The target is a DUF86 domain-containing protein from Alphaproteobacteria.

Target sequence: MTPLLSDPNDAAFVFEMHRSLEDIAALVADRVPQAFLSDRAKPHALATHFLTLGEAANRISRETWALYPQIEWQRIANLRHLIAHEYRKIDHAELWKIATTDAPGLARALPKPPPPADIL

Starting minibinder sequence: GFDYKRLILLVFRGIRDPKSLYMAYYIAMGSTEDEIREAVENFDENDPEQQRKVAEVAREVEQ

The two are predicted to dock like this:
Amino acid sequence: MTPLLSDPNDAAFVFEMHRSLEDIAALVADRVPQAFLSDRAKPHALATHFLTLGEAANRISRETWALYPQIEWQRIANLRHLIAHEYRKIDHAELWKIATTDAPGLARALPKPPPPADIL
Amino acid sequence: GFDYKRLILLVFRGIRDPKSLYMAYYIAMGSTEDEIREAVENFDENDPEQQRKVAEVAREVEQ
Repeated sequence: MTPLLSDPNDAAFVFEMHRSLEDIAALVADRVPQAFLSDRAKPHALATHFLTLGEAANRISRETWALYPQIEWQRIANLRHLIAHEYRKIDHAELWKIATTDAPGLARALPKPPPPADIL
Repeated sequence: GFDYKRLILLVFRGIRDPKSLYMAYYIAMGSTEDEIREAVENFDENDPEQQRKVAEVAREVEQ
């Protein structure tokens, strides 16, 4: 049984990570790298979503990190440093590859919020 | 997880600044926020041990 997210702040930041990963998936959904790279806005939006992903991960408590040791939390959080410090040097084709090959696995590994109560 | 070698290549392609390469060494290791800050604050471009770490990251970027 996956441990529960008992801290509402941790649950909120995990939700923000899911939102960022959904936005990443949407940006690369057509799986056509040439169309992505030629778009004036999409590469910058992708970098921003990875940055917000890392910021949300950093704000999750270390107790929650310890409950999910299969997730490389610190390395995910460190993404914000890579993106913020070297924003102009980002190779957008490589980031696109990460978005298509690695990000879906993280989305599957993250804790999910409990379903709404069965009060329909 | 993420392919952190590929992420390093994204960030440090074409960068030659030793301090930035030293910071990237600690980022790629999965270092904590405090460890990264301490490494950057204590950076000494003349320290041979730190020079070796900078060279290691520089080789990764060149591949």

All structures and binding outcomes here are computer predictions, not measurements.

## Variant 1: Y4F, T32D

Binder Tyr4 rests against target Arg75 and hydrogen-bonds to the Ile76 backbone, while binder Thr32 grazes target Gln74. The predicted consequence of Y4F and T32D is that binding holds, and the starting design remains the incumbent. Phe4 lies against target Glu72, Arg75 and Ile76, so packing may offset the lost hydrogen bond.

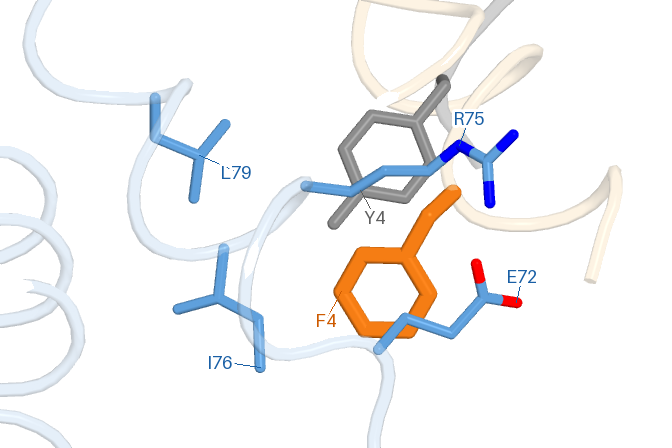
Y4F, with the old side chain gray, the new one orange, and target Glu72, Arg75, Ile76 and Leu79 blue. Each close-up shows one of several predicted models, with close polar atoms joined by dashes; the text follows the consensus of the predictions, so the two can differ.

## Variant 2: R6Y, G14E, I27H

Binder Arg6 forms a salt bridge with target Glu94, Gly14 brushes target Lys89, and Ile27 contacts target Asn78, His81 and Leu82. This variant is classed as reducing predicted affinity. It has no reliable bound structure, so contacts cannot show which substitution is responsible.

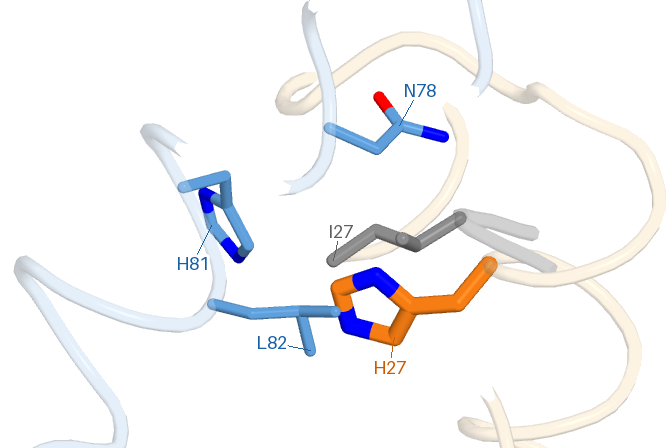
I27H beside target Asn78, His81 and Leu82.

## Variant 3: S20D, I27A

In the binder's second helix, Ser20 hardly reaches target Glu86, and Ile27 leans on target His81 and Leu82. When S20D and I27A are modeled, the complex is stabilized, and both carry forward.

Asp20 hydrogen-bonds to target His85, despite the nearby negative charge of Glu86. Ala27 keeps a backbone hydrogen bond to target Asn78 and sits against Asn78 and Leu82. A smaller side chain may let the helix settle better, though either substitution could contribute.

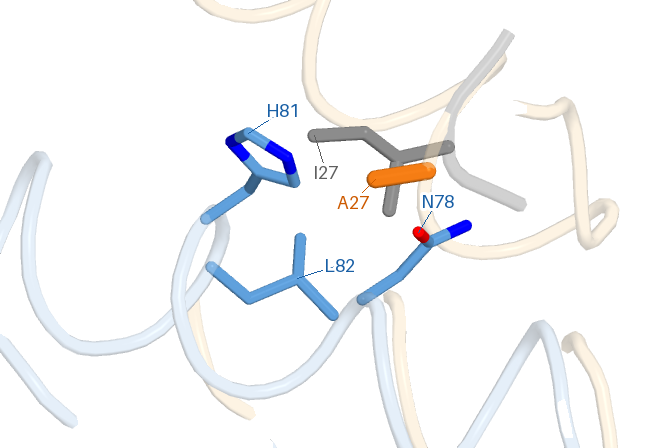
I27A beside target Asn78, His81 and Leu82.

## Variant 4: F2E, D20L

Binder Phe2 occupies a hydrophobic patch that includes target Phe50, Ile76, Leu79, Ile98 and Leu106, and binder Asp20 bonds to target His85. Carrying F2E and D20L, the binder is predicted to bind far worse than the incumbent. No dependable pose emerges. Burying a carboxylate among nonpolar residues is probably costly, and leucine cannot make the aspartate's hydrogen bond.

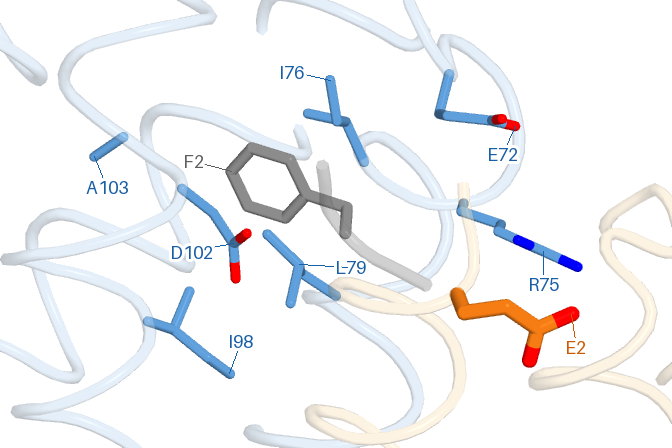
F2E laid onto the earlier design's pose, near target Ile76, Leu79, Ile98 and Asp102.

## Variant 5: G1E, M23A, T32D

Binder Met23 lies across target His81 and His85. Gly1 only skims target Glu72 and Asp102, as Thr32 does target Gln74. Introduce G1E, M23A and T32D, and the result is a large decline in predicted binding. The binder's placement is uncertain, but lost methionine packing and repulsion between Glu1 and the target's acids are both plausible causes.

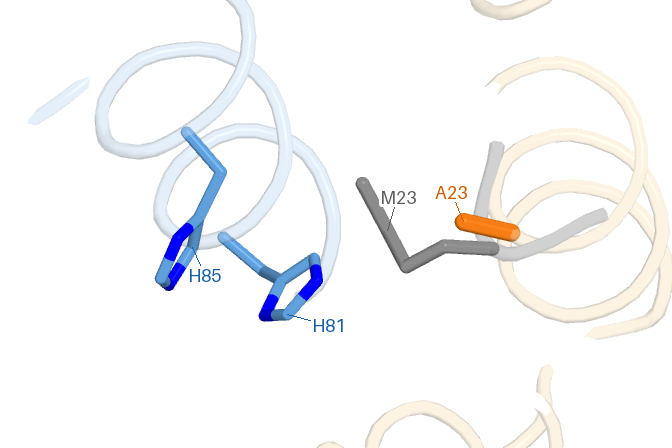
M23A beside target His81 and His85.

## Variant 6: G1M, M23R, N46D

Binder Gly1 sits loosely by target Glu72 and Asp102, Met23 covers target His81 and His85, and binder Asn46 has no lasting contact. The computed consequence of replacing all three is much worse binding. No trustworthy pose is available to separate their effects. A charged arginine may suit the histidine surface less well than methionine does.

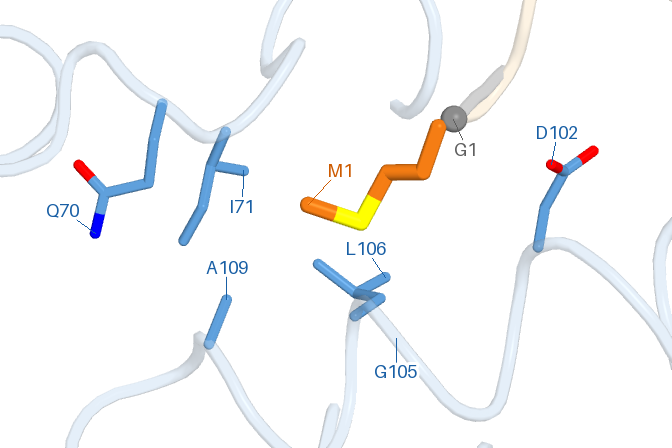
G1M near target Asp102, Gly105, Leu106 and Ala109.

## Variant 7: R6M, E33K

In the incumbent, Arg6 forms a salt bridge with target Asp102, and Glu33 forms another with target Arg80. The prediction classes R6M with E33K as strongly affinity-reducing. The bound arrangement is unresolved, but neither new residue can keep its bridge, and Lys33 would likely repel the target's arginine.

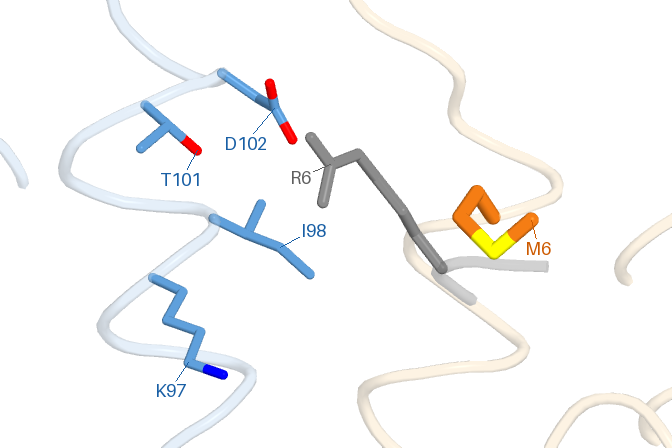
R6M near target Lys97, Ile98, Thr101 and Asp102.

## Variant 8: A27I, E38A

Binder Ala27 nestles against target Asn78 and Leu82, while binder Glu38 makes no steady contact. Modeling A27I and E38A destabilizes the complex. Ile27 keeps the backbone bond to target Asn78 but loses the packing against it. Since position 38 stays off the interface, this suggests that alanine contributes to the gain in variant 3.

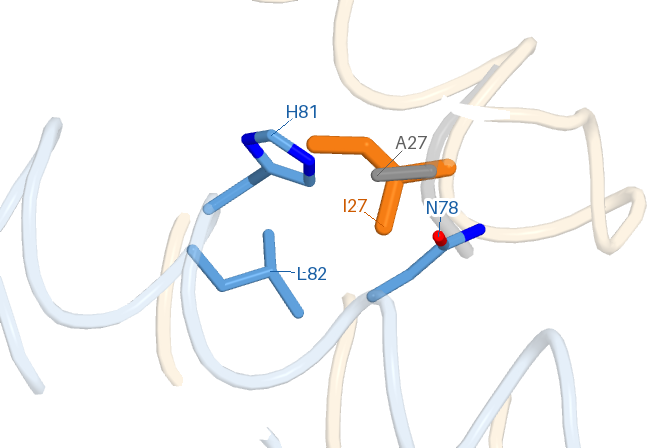
A27I beside target Asn78, His81 and Leu82.

## Variant 9: R13K, M29W

Binder Arg13 pairs with target Asp91, and Met29 lightly touches target Arg75. With R13K and M29W, the binder is expected to bind worse than the incumbent. Its pose is too uncertain to explain why. Lysine may not reproduce arginine's bridging geometry, or tryptophan may be too bulky.

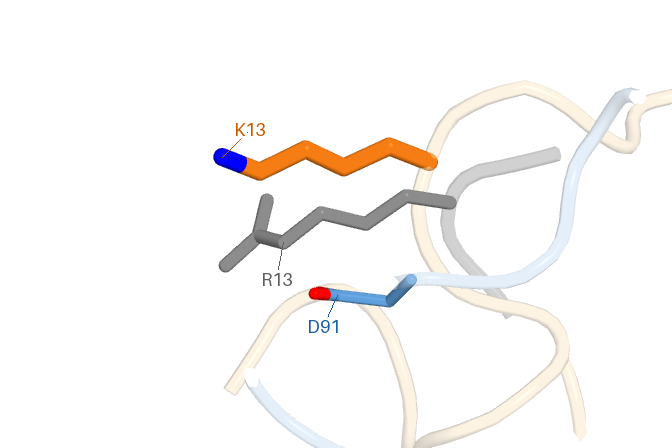
R13K beside target Asp91.

## Variant 10: F2S, L9R

Binder Phe2 fills the patch around target Ile76 and Ile98, and Leu9 rests on target Glu94. Introducing F2S and L9R brings a steep decline in predicted binding. The model settles on no clear pose. Serine is the likelier cause, being too small and polar to replace the ring, although its effect is not isolated.

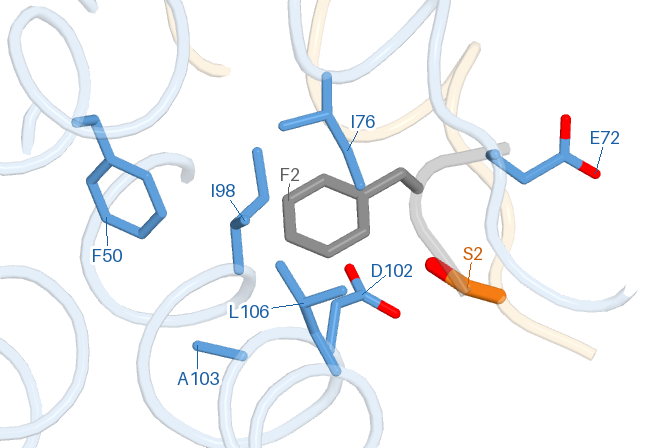
F2S laid onto the earlier design's pose, near target Phe50, Ile76, Ile98 and Leu106.

## Variant 11: D3S, L9K, I15T

Binder Asp3 grazes target Arg75, while the binder's nonpolar Leu9 and Ile15 lie against target Glu94 and Glu86, respectively. For D3S, L9K and I15T, the predicted consequence is improved binding, and all three join the incumbent.

Ser3 remains peripheral, Lys9 still rests on target Glu94, and Thr15 scarcely meets target Glu86. No new salt bridge appears, so the contacts do not explain the gain. Polar side chains and a more positive charge may simply suit this acidic surface.

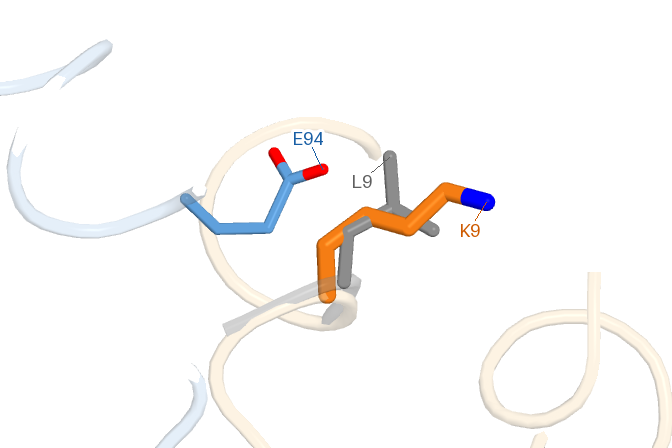
L9K beside target Glu94.

## Variant 12: G1V, A27V, M29N

Binder Gly1 brushes target Glu72 and Asp102, Ala27 fits against target Asn78 and Leu82, and Met29 makes a backbone hydrogen bond to target Arg75. This variant is classed as sharply lowering computed affinity. Val1 gains contact with target Asp102, but Val27 loses packing against target Asn78, and Asn29 loses the hydrogen bond. A branched residue at position 27 may unseat the helix.

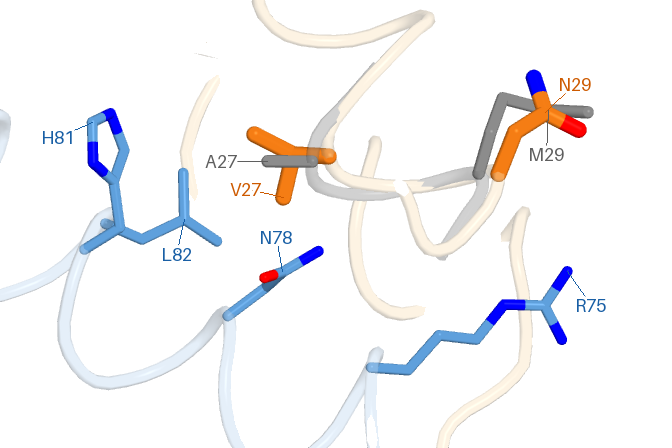
A27V and M29N near target Arg75, Asn78, His81 and Leu82.

## Variant 13: F12Y, A27L

Binder Phe12 leans on target Lys89, and Ala27 bonds through its backbone to target Asn78. When F12Y and A27L are modeled, the complex is greatly destabilized. Tyr12 makes only glancing contacts, Leu27 loses the backbone bond, and binder Met23 leaves target His81. Crowding at position 27 is again a reasonable inference, though tyrosine may share the blame.

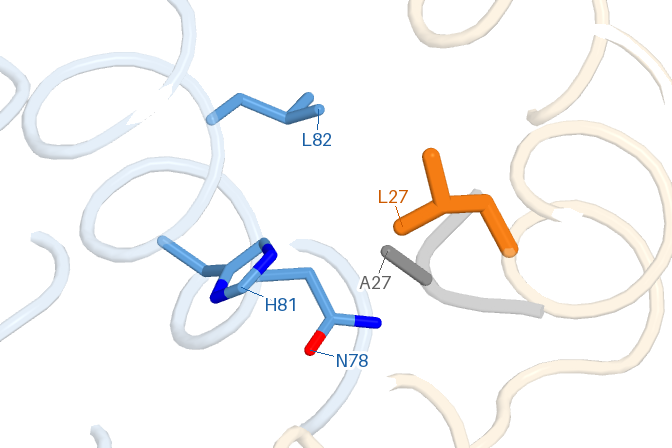
A27L beside target Asn78, His81 and Leu82.

## Variant 14: L10I, R13K, A28E

Binder Leu10 sits against target Glu94, Leu95 and Ile98. Arg13 bridges to target Asp91, and Ala28 makes a backbone bond to target Arg75. Carrying these three substitutions, the binder is predicted to bind much more weakly than the incumbent. Without a reliable pose the cause stays open, although R13K is shared with the weaker variant 9.

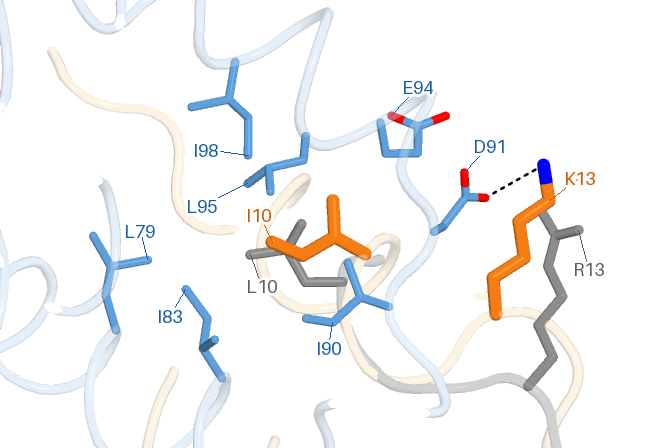
L10I and R13K near target Asp91, Glu94, Leu95 and Ile98.

## Variant 15: G1M, E33D

Binder Gly1 hardly touches target Glu72 and Asp102, while Glu33 bridges to target Arg80 and hydrogen-bonds to His81. Introduce G1M and E33D, and the result is a large improvement in predicted binding. Both carry forward.

Met1 lies across target Asp102, Gly105 and Leu106, and Asp33 keeps the glutamate's interactions with a shorter, less flexible side chain. Either could help. G1M also occurs in variant 6, which points to M23R or N46D as the problem there.

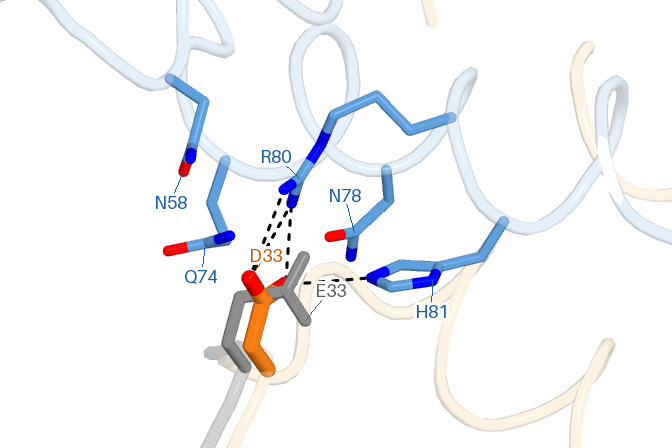
E33D near target Asn78, Arg80 and His81.

## Variant 16: F2Q, D20G

Binder Phe2 contacts target Phe50, Ile76, Ile98, Asp102 and Leu106, while Asp20 now only skims target His85. The modeled consequence of F2Q and D20G is far worse binding. Gly20 stays marginal, Gln2 finds no steady partner, and binder Met1 loses its packing. This suggests that a hydrophobic residue at position 2 holds the N-terminus against the target.

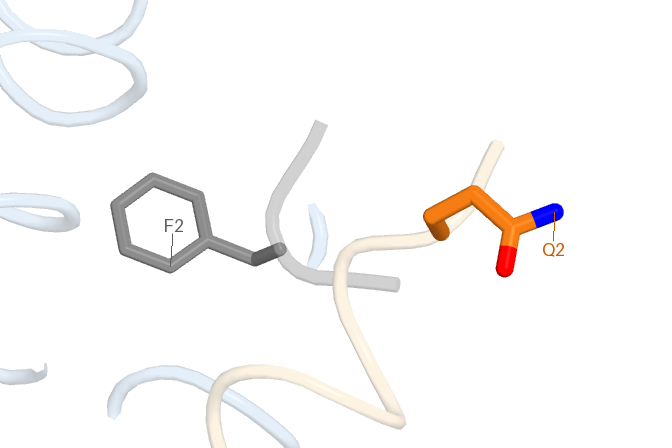
F2Q, with the old binder laid onto the new pose and no target residue close enough to draw.

## Variant 17: L10W, M29D

Binder Leu10 rests on target Glu94, Leu95 and Ile98, and the Met29 backbone bonds to target Arg75. L10W with M29D is classed as greatly reducing predicted affinity. Trp10 newly reaches target Leu79, Ile83 and Ile90, but Asp29 loses the hydrogen bond and binder Met1 leaves target Leu106. The large ring may gain local contacts at the expense of the overall fit, or the aspartate may disturb its helix.

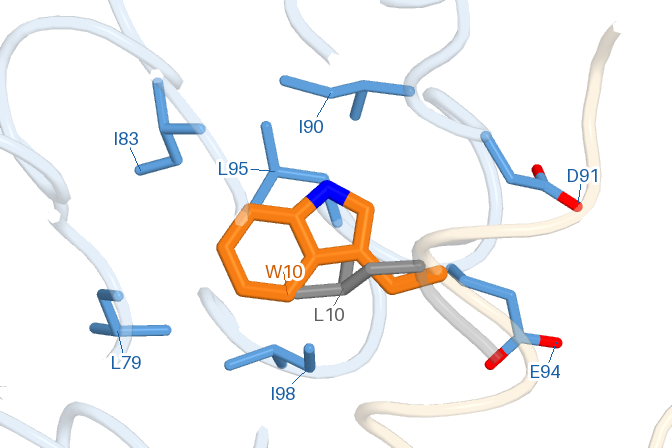
L10W among target Leu79, Ile83, Ile90, Leu95 and Ile98.

## Variant 18: F2I, L7K, M23H

Binder Phe2 occupies the hydrophobic patch, Leu7 touches target Arg75 and Leu82, and Met23 meets target His81. With F2I, L7K and M23H, the binder is expected to bind far worse than the incumbent. His23 keeps its partner, but Ile2 misses target Phe50, Ile76 and Leu106, and Lys7 puts a positive charge beside target Arg75. Poorer fit and repulsion may both contribute.

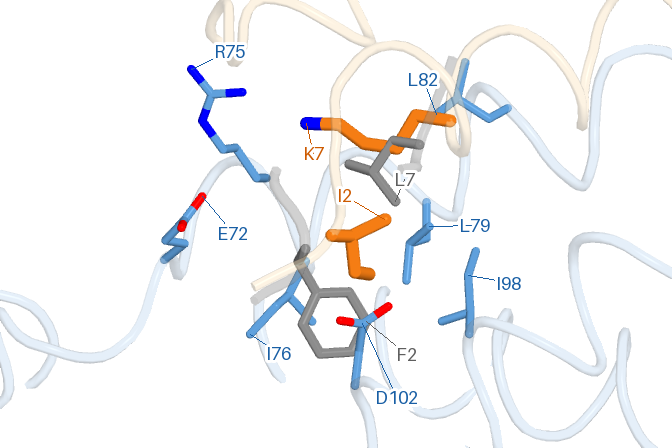
F2I and L7K near target Arg75, Leu79, Leu82, Ile98 and Asp102.

## Variant 19: F2L, R6K, K9H

Binder Phe2 sits in its patch, Arg6 bonds to target Thr101 and Asp102, and Lys9 lies on target Glu94. Introducing F2L, R6K and K9H brings no clear shift in predicted binding, so the incumbent stays. Leu2 still contacts target Ile76 and Ile98, Lys6 keeps the salt bridge, and His9 stays on target Glu94, which may be enough. Binder Met1 trades its packing for a backbone bond to target Asp102.

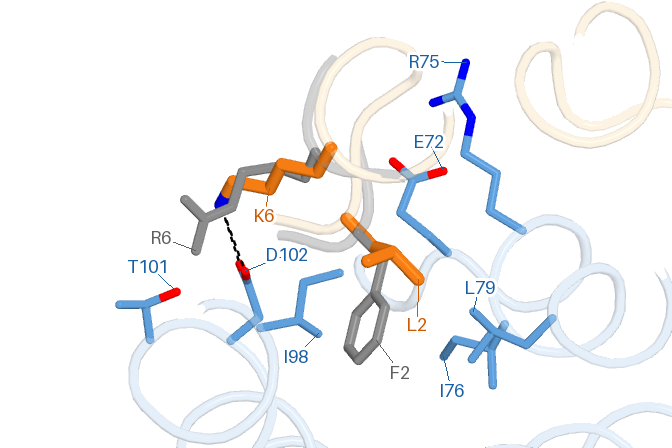
F2L and R6K near target Arg75, Ile76, Ile98 and Asp102.

## The final design

The best design is variant 15, which carries G1M, D3S, L9K, I15T, S20D, I27A and E33D and is predicted to bind far better than the start.

Final sequence: MFSYKRLIKLVFRGTRDPKDLYMAYYAAMGSTDDEIREAVENFDENDPEQQRKVAEVAREVEQ

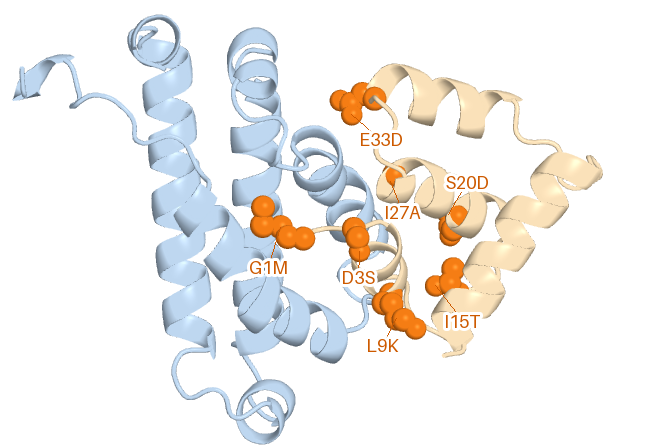
The final complex, with the target pale blue, the binder pale orange and side chains that differ from the start as orange spheres.

## What the target wants

Because every variant combines substitutions, the preferences of single positions are inferences. The predictions favor a hydrophobic binder N-terminus, with Met1 near target Leu106 and phenylalanine, or possibly leucine, at position 2 against target Ile76 and Ile98. They also favor leucines at binder positions 7 and 10, methionine at 23 against target His81, and alanine at 27, where the binder's backbone runs close enough to bond with target Arg75 and Asn78.

Around this core, the predictions favor complementary charges: arginine or lysine at position 6 for target Asp102, an acid at 33 for target Arg80, and polar residues at 9 and 15 by the target's glutamates. They disfavor designs with a polar residue at position 2, anything larger than alanine at 27, tryptophan at 10, or lysine facing target Arg75 or Arg80.